The binder covered a surface of β-strands and adjoining loops on an organic solvent tolerance-like N-terminal domain-containing protein from Flammeovirga. The strands there displayed largely nonpolar side chains, interspersed with acidic and other polar groups. The binder was a helical minibinder of 85 residues.

Target sequence: MKFIHLQLSFALLLFIQFNTSAQEFDIEISKPTVINADNYLGDAARIPGDMIVKKEMPLSFEGEDQDKYTVVEKDLILEEGSILVLNENTKLIIEGELIIQGENVILDIAPGAHFSIQGDISGNGKAYTVESPVIYTNGNTSNNIHNAEYIVSYSR

Starting binder sequence: MSPEQKRIKVVIRYLAFRMDTLARRMSNLMKIISRLKRSGGGEESERKIRMFQKKIARYEKLYRKFYRAYRELRRIDRENEEREQ

Folding the sequences together gives this model.
């Protein structure tokens, strides 16, 4: 079982997070990936584009430092069979949409994690939750995520 | 393959991934504890050791929970594959 290796493009983004580049730069998760506190140069990682979790790939955010967080400036796209895990003490903010693009997506959002979607939750697929997660949203929600609880957020 | 069979395989992948990441986290904490014990005692070091030991115990309980689910789903998946023969 192969985990913990960050792809080069994602690691590069984490190390240059204080550049406020105008260019969009998408991130594709194409192998099992774990992001933890060691992957941040400062308090935040900003991805100036989409983040795409490819078919059947797992992505985990495992915080041991409550002050670290990730912002996806555009959309988070979850392909068929992909897996997203937010551990306790993690924050993930999607400034665009959460797009459930395929079937059998798994969302494991721990109590105490902060998952915020500023746009819509959309797409033609379905996601299943491990527990009844709380998702903060400013946009429309659909029937894409089973057993999620939504809290309307007026902030970032 | 049926939709239910596909979902079972995805859950198996999820469980395997979580078990692996939990095991790695426990291993890393054990290494940190060993280093703290070798560098000598202080009140701060002893506090960190106790904190990490509590985390390991919590992760071990969660790992066992996932392992039980993983075993059961692997059994069901094998039975499903045998019926397709």
């Amino acid at each position: 079982m192969k985990f913990i290796h960050l792809q080069l493009s994602f690691a590069l983004l984490l190390f240059i997070q204080f550049n406020t580049s105008a260019q969009e730069f998408d991130i594709e998760i194409s192998k099992p990936t774990v992001i933890n506190a060691d992957n941040y140069l400062g308090d935040a990682a900003r991805i100036p584009g989409d983040m795409i979790v490819k078919k059947e790939m797992p992505l985990s955010f495992e915080g041991e430092d409550q002050d670290k967080y990730t912002v996806v400036e555009k959309d988070l796209i979850l392909e068929e069979g992909s897996i997203l895990v937010l551990n306790e003490n993690t924050k993930l903010i999607i400034e665009g949409e959460l797009i459930i693009q395929g079937e059998n997506v798994i969302l494991d959002i721990a109590p105490g994690a902060h998952f915020s979607i500023q746009g819509d939750i959309s797409g033609n697929g379905k996601a299943y939750t491990v527990e009844s997660p709380v998702i903060y949203t400013n946009g429309n929600t659909s029937n894409n995520i089973h057993n999620a609880e939504y809290i309307v957020s007026y902030s970032r | 393959m049926s939709p239910e069979q596909k979902r079972i395989k995805v859950v198996i992948r999820y469980l395997a991934f979580r078990m692996d990441t939990l095991a790695r986290r426990m291993s890393n904490l054990m290494k940190i504890i060993s280093r703290l014990k070798r560098s000598g005692g202080g009140e701060e070091s002893e506090r960190k050791i106790r904190m990490f030991q509590k985390k390991i115990a919590r992760y071990e309980k969660l790992y066992r929970k996932f392992y039980r689910a993983y075993r059961e789903l692997r059994r069901i998946d094998r039975e499903n594959e045998e019926r397709e023969q």

All structures and changes in binding were predicted by computation, and none was confirmed by measurement. Each step was compared with the parent sequence, meaning the best design up to that point. Edits always refer to binder residues.

## Step 1: R18N

When R18N was applied, predicted binding went down sharply. In the parent sequence, R18 on the first helix lay against target V85 and formed a salt bridge with target D108. The variant could not be placed reliably, perhaps because the short, neutral asparagine could supply neither the reach nor the charge. The edit was dropped.

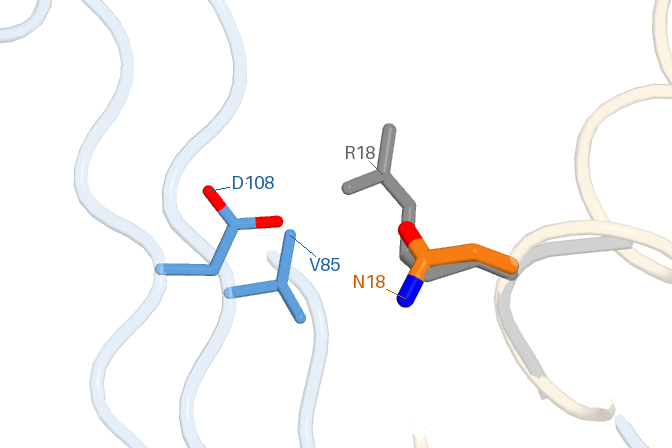
R18N overlaid on the parent pose near target V85 and D108, with the old side chain gray, the new one orange and target residues blue. In every panel, a dashed line is a polar contact in that particular model; a bond that most other predictions lack is treated as absent in the text.

## Step 2: F17M

Given F17M, the expected binding was greatly diminished. F17, also on the first helix, had rested on target V34, P58 and S60. Methionine kept the nonpolar character but gave no dependable binding pose, suggesting that a flexible chain was a poor substitute for a flat ring. F17 was retained.

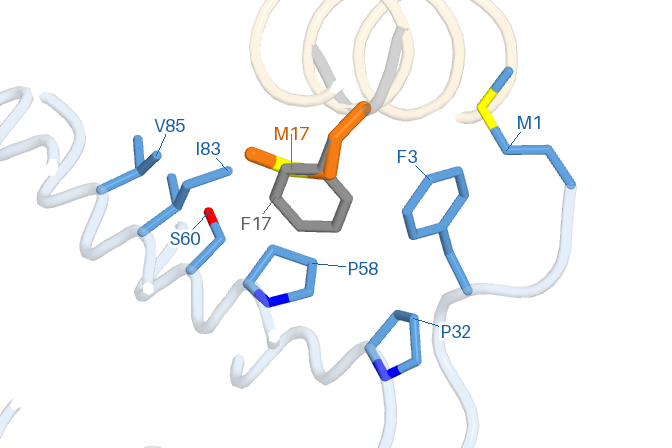
F17M overlaid on the parent pose near target P32, P58, S60, I83 and V85.

## Step 3: F17D

The F17D variant was predicted to be a severely impaired binder, and it too was set aside. Its position on the target was unresolved. Aspartate removed the ring and would have brought a charge, costly to strip of water, against the nonpolar target residues V34 and P58.

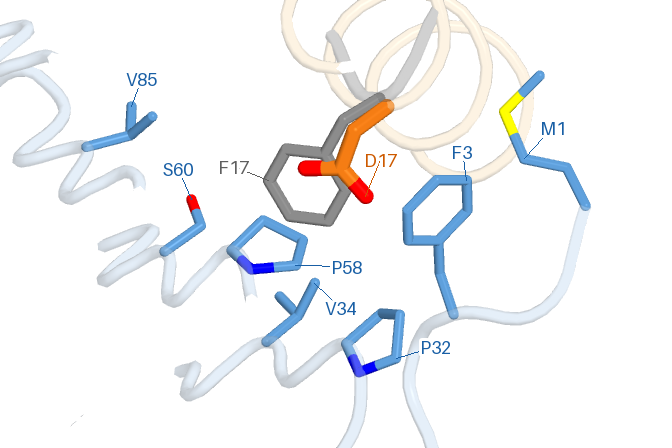
F17D overlaid on the parent pose near target P32, V34, P58, S60 and V85.

## Step 4: F17Q

With F17Q, modelled engagement with the target faded markedly, and the edit was not kept. No trustworthy pose emerged. Glutamine was uncharged and longer than aspartate, but its polar amide probably could not replace the ring's packing on target V34, P58 and S60.

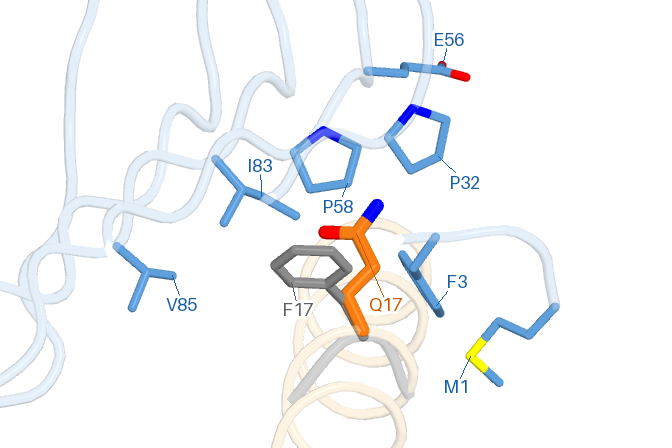
F17Q overlaid on the parent pose near target P32, E56, P58, I83 and V85.

## Step 5: R13A

With R13A, the binder was predicted to grip the target far less well. R13 on the first helix had both packed against target E56 and paired with its charge, whereas alanine made no lasting contact. That lost pairing was the likely cause, and R13 stayed.

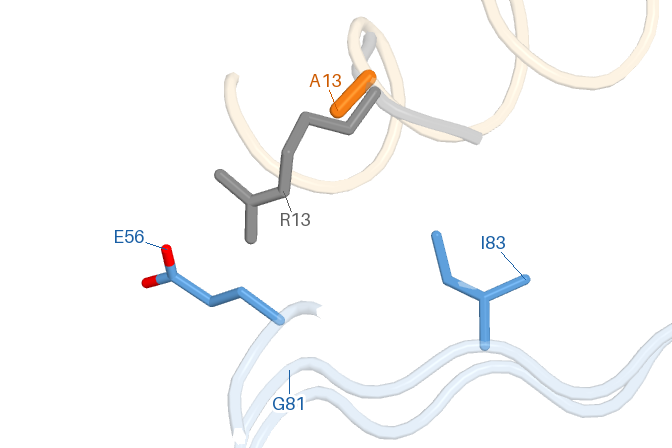
R13A with target E56, G81 and I83.

## Step 6: F17I

For the F17I variant, the computed interface bound much worse and had no well-defined arrangement. Isoleucine was strongly hydrophobic, but its branched shape presumably could not cover target V34, P58 and S60 as the ring had. The parent sequence was unchanged.

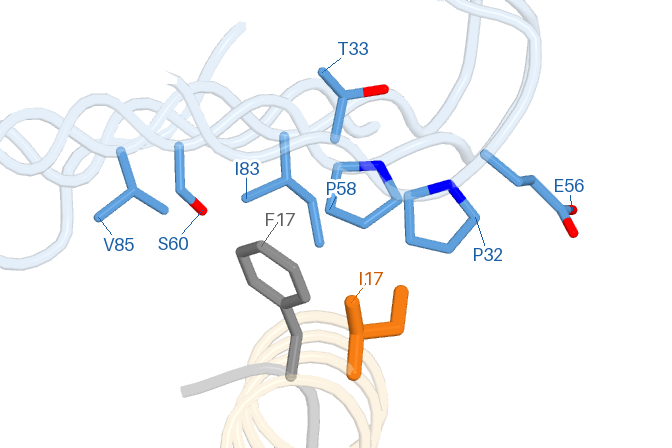
F17I with target P32, P58, S60, I83 and V85.

## Step 7: Y14L

Once Y14L was introduced, predicted binding fell steeply. Y14 on the first helix had packed against target I83, I106, D108 and V130 while hydrogen-bonding to D108. Leucine offered neither an aromatic face nor a hydroxyl, which may explain why the variant found no convincing pose. It was discarded.

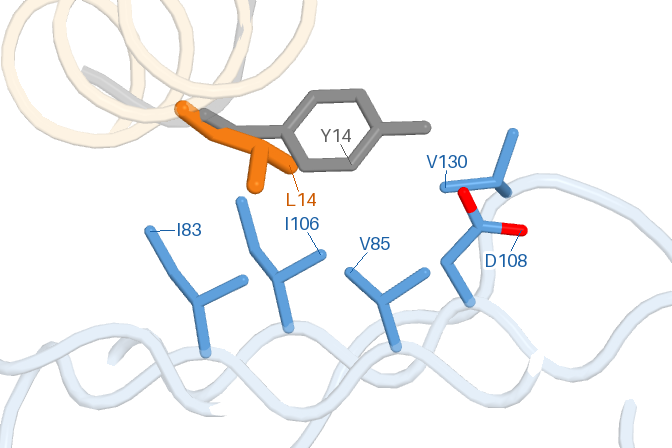
Y14L overlaid on the parent pose near target I83, V85, I106, D108 and V130.

## Step 8: R25K

Given R25K, the expected binding was essentially unaltered. R25, further along the first helix, had formed salt bridges with target E62 and E64, and lysine kept only the one with E62. The link from this position to E64 therefore appeared dispensable. With no clear gain, the parent sequence kept R25.

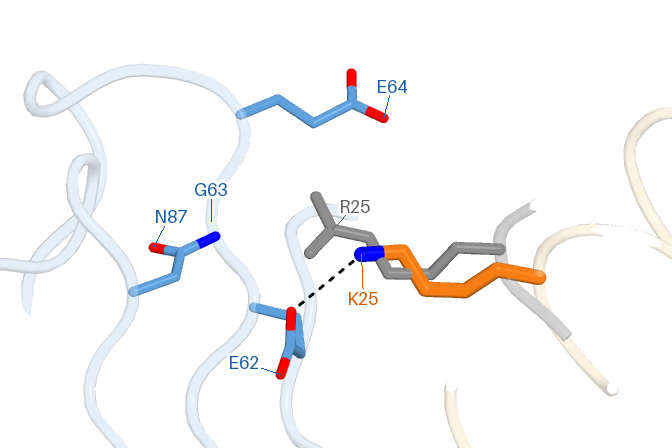
R25K with target E62, E64 and N87.

## Step 9: D20Y

The D20Y variant was predicted to be an improved binder and became the parent sequence. D20 on the first helix had made no persistent contact, and tyrosine only grazed target V34. Elsewhere, binder F17 gained packing on target L59 and V85, and binder R24 gained a salt bridge with target E62. The benefit may thus have been indirect, through better seating of the helix or removal of a negative charge near an acidic surface.

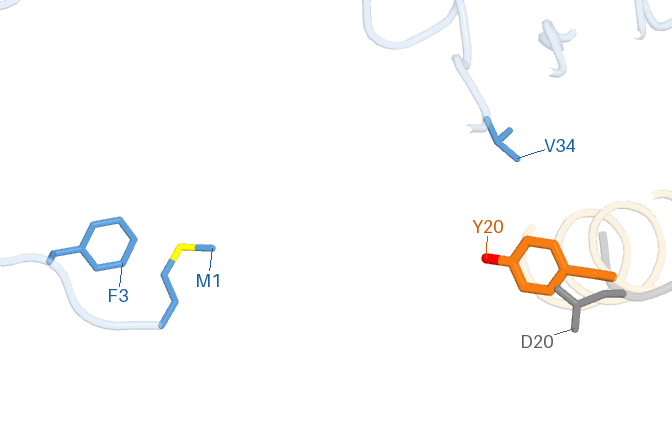
D20Y with target M1, F3 and V34.

## Step 10: V10M, F17Y and R18F

With V10M, F17Y and R18F together, modelled engagement weakened greatly, and the set was rejected. In the parent sequence, V10 had packed on target N104 and I106, and F17 on the patch around target P58. R18 had contacted target V85, N87 and D108, and phenylalanine could reproduce neither its hydrogen bond to N87 nor its salt bridge to D108. The variant had no reliable pose, and the loss could not be assigned to one edit.

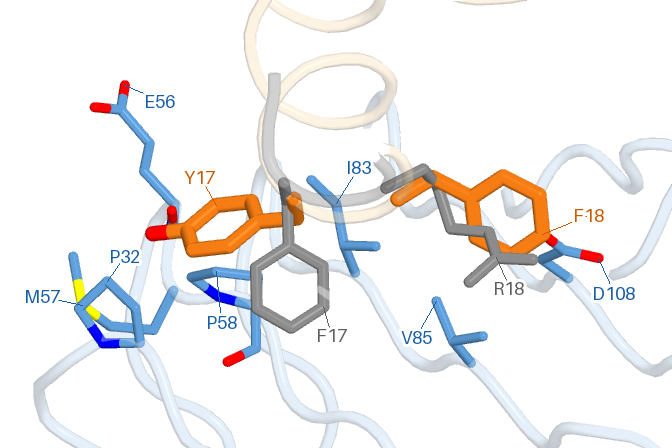
F17Y and R18F overlaid on the parent pose near target P32, P58, I83, V85 and D108.

## Step 11: V10A

With V10A, the binder was predicted to grip the target better, and the edit was carried forward. Valine on the first helix had pressed against target N104 and I106, whereas alanine only brushed these and I83. Binder R13 also lost a hydrogen bond to the backbone of target G81. The contacts did not explain the gain, although alanine's preference for helices or relief of crowding may have contributed.

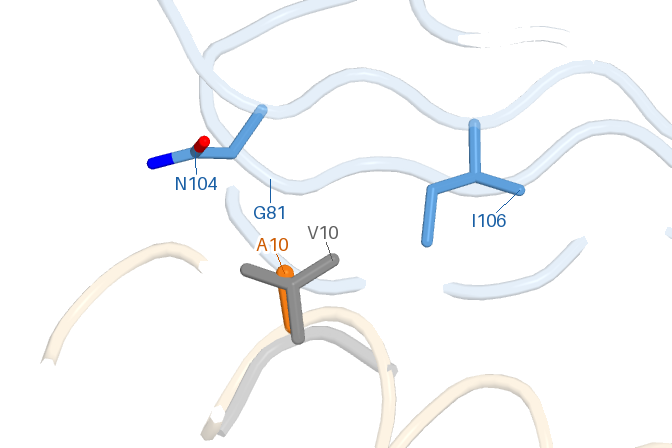
V10A with target G81, N104 and I106.

## Step 12: F17L

For the F17L variant, the computed interface bound far worse, so F17 remained. The ring had by then spanned target V34, P58, L59, S60 and V85, while leucine left the binder without a settled placement. As with methionine and isoleucine, hydrophobicity alone seemed insufficient.

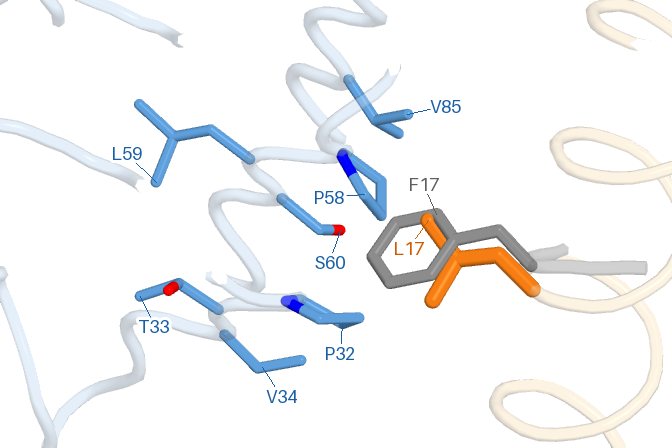
F17L with target V34, P58, L59, S60 and V85.

## Step 13: K6Y, F17M and R25Q

When K6Y, F17M and R25Q were applied together, predicted binding dropped heavily, and none was kept. K6 had only skimmed target N104, while R25 had a salt bridge with target E62 that neutral glutamine could not form. No credible pose was obtained. F17M had been damaging alone in step 2 and may have sufficed here, leaving the other edits' effects unknown.

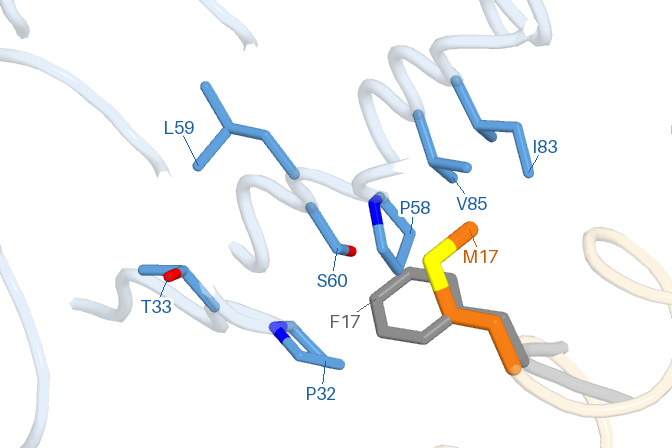
F17M overlaid on the parent pose near target P58, L59, S60, I83 and V85.

## Step 14: F17Y

Given F17Y alone, the expected binding was diminished, though less severely than with the other replacements at this position. Tyrosine still packed on target P58 and S60 and added a hydrogen bond to S60, but lost target V34, L59 and V85. The binder shifted, and its A10 came to rest on target N104. Accommodating the hydroxyl apparently cost more in nonpolar packing than the new bond returned, and the edit was not adopted.

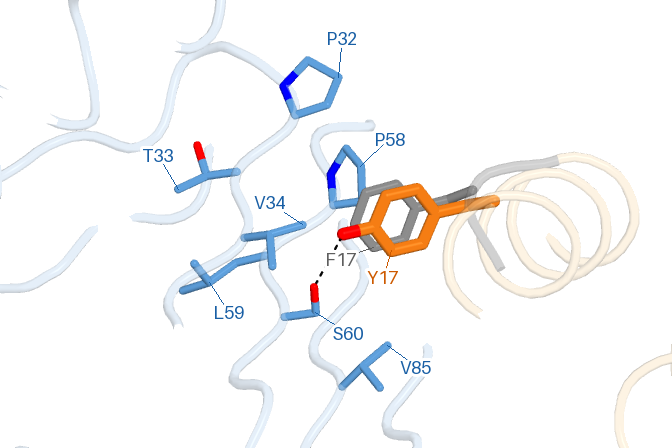
F17Y with target V34, P58, L59, S60 and V85.

## Step 15: A10V, R24S and E60M

The variant carrying A10V, R24S and E60M was predicted to be a badly impaired binder and was not pursued. Valine restored packing on target N104 and I106, reversing the favorable edit of step 11. Serine gave up the salt bridge from R24 to target E62. Binder position 60, on the second helix, had no stable target contact before or after. The first two edits were plausible causes, but their shares could not be separated.

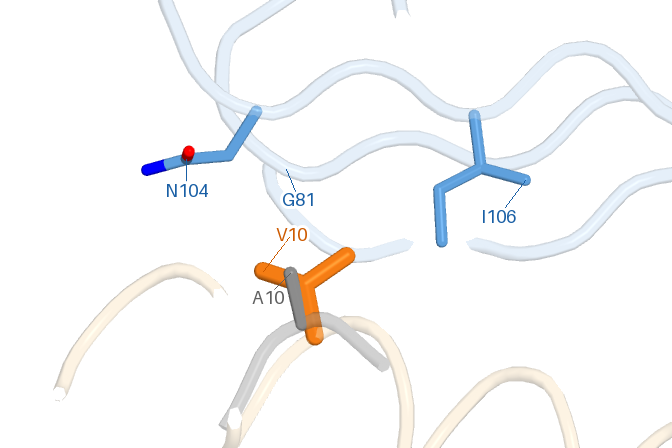
A10V with target G81, N104 and I106.

## Step 16: K6V, V11A and R18Q

With K6V, V11A and R18Q, modelled engagement declined sharply, and the parent sequence stood. K6 and V11 had made only glancing contact with target N104 and I106, respectively, whereas R18 had packed on target V85 and paired with D108. The variant's placement was uncertain. Loss of the arginine would fit step 1, although this combination did not isolate it.

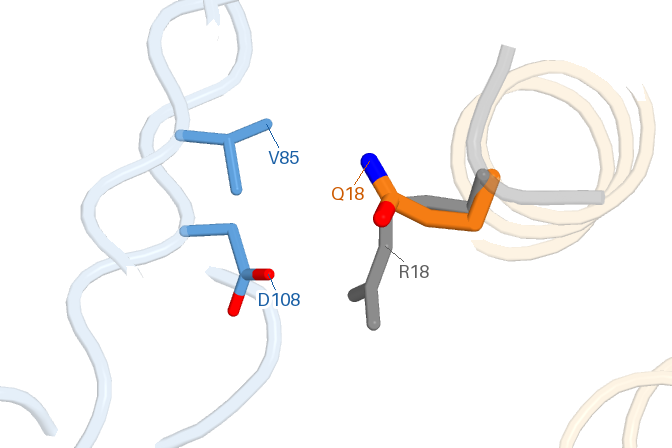
R18Q with target V85 and D108.

## Step 17: Y14N

With Y14N, the binder was predicted to hold the target much more weakly, and Y14 was kept. No dependable pose was found. Asparagine could form hydrogen bonds, but was probably too small to cover target I83, I106 and V130 while reaching D108. Together with Y14L, this suggested that neither a polar group nor an aliphatic chain alone could replace tyrosine.

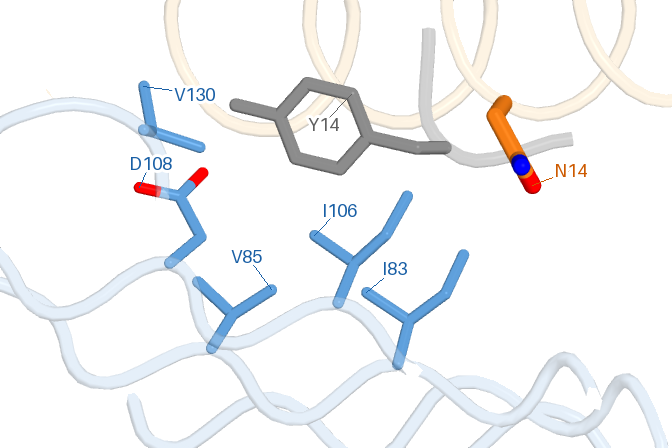
Y14N with target I83, V85, I106, D108 and V130.

## Step 18: Y20K, I32R and K37R

For the variant with Y20K, I32R and K37R, the computed interface bound better, and all three edits were accepted. Lysine lost the light contact of Y20 with target V34. Further along the first helix, R32 just reached target E64, where isoleucine had made no steady contact, and position 37 remained unengaged. These contacts explained little. Added positive charge may have suited the acidic surface, but no single edit could be credited.

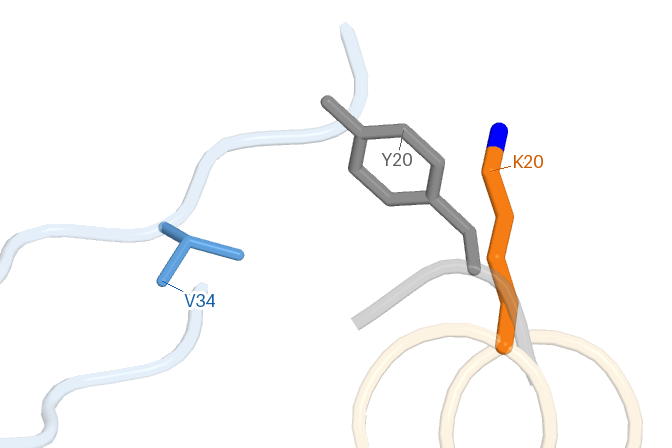
Y20K with target V34.

## The resulting design

The design from step 18 was the best overall, with a confidently modelled interface and far better predicted binding than the start. Its net edits were V10A, D20K, I32R and K37R.

Final binder sequence: MSPEQKRIKAVIRYLAFRMKTLARRMSNLMKRISRLRRSGGGEESERKIRMFQKKIARYEKLYRKFYRAYRELRRIDRENEEREQ

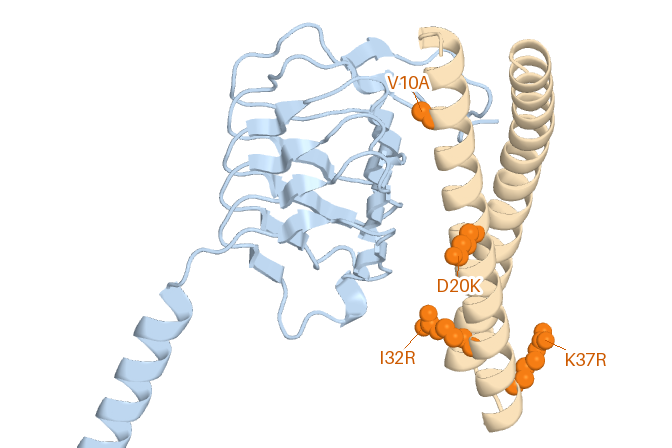
The final complex, with the target pale blue, the binder pale orange and side chains that differ from the start as orange spheres.

## What the predictions favored

The predictions favored an aromatic core on the binder's first helix, flanked by positive charges. Position 17 called for phenylalanine over target V34, P58, S60 and V85. Position 14 called for tyrosine, covering target I83, I106 and V130 and hydrogen-bonding to D108. Arginines at 13 and 18 paired with target E56 and D108. Binder R24 and R25 met target E62, and lysine served about equally at 25.

In the final model, binder R7 also packed on target N104 and Y128, while K55 and Y59 on the second helix engaged target E64 and E88, respectively. None of these binder positions was varied.

At the margins, the predictions preferred alanine to valine at 10, and designs with tyrosine or lysine at 20 to those with aspartate. They argued against aliphatic or polar substitutes for either central ring, an added hydroxyl at 17, and short, neutral side chains at 13 or 18.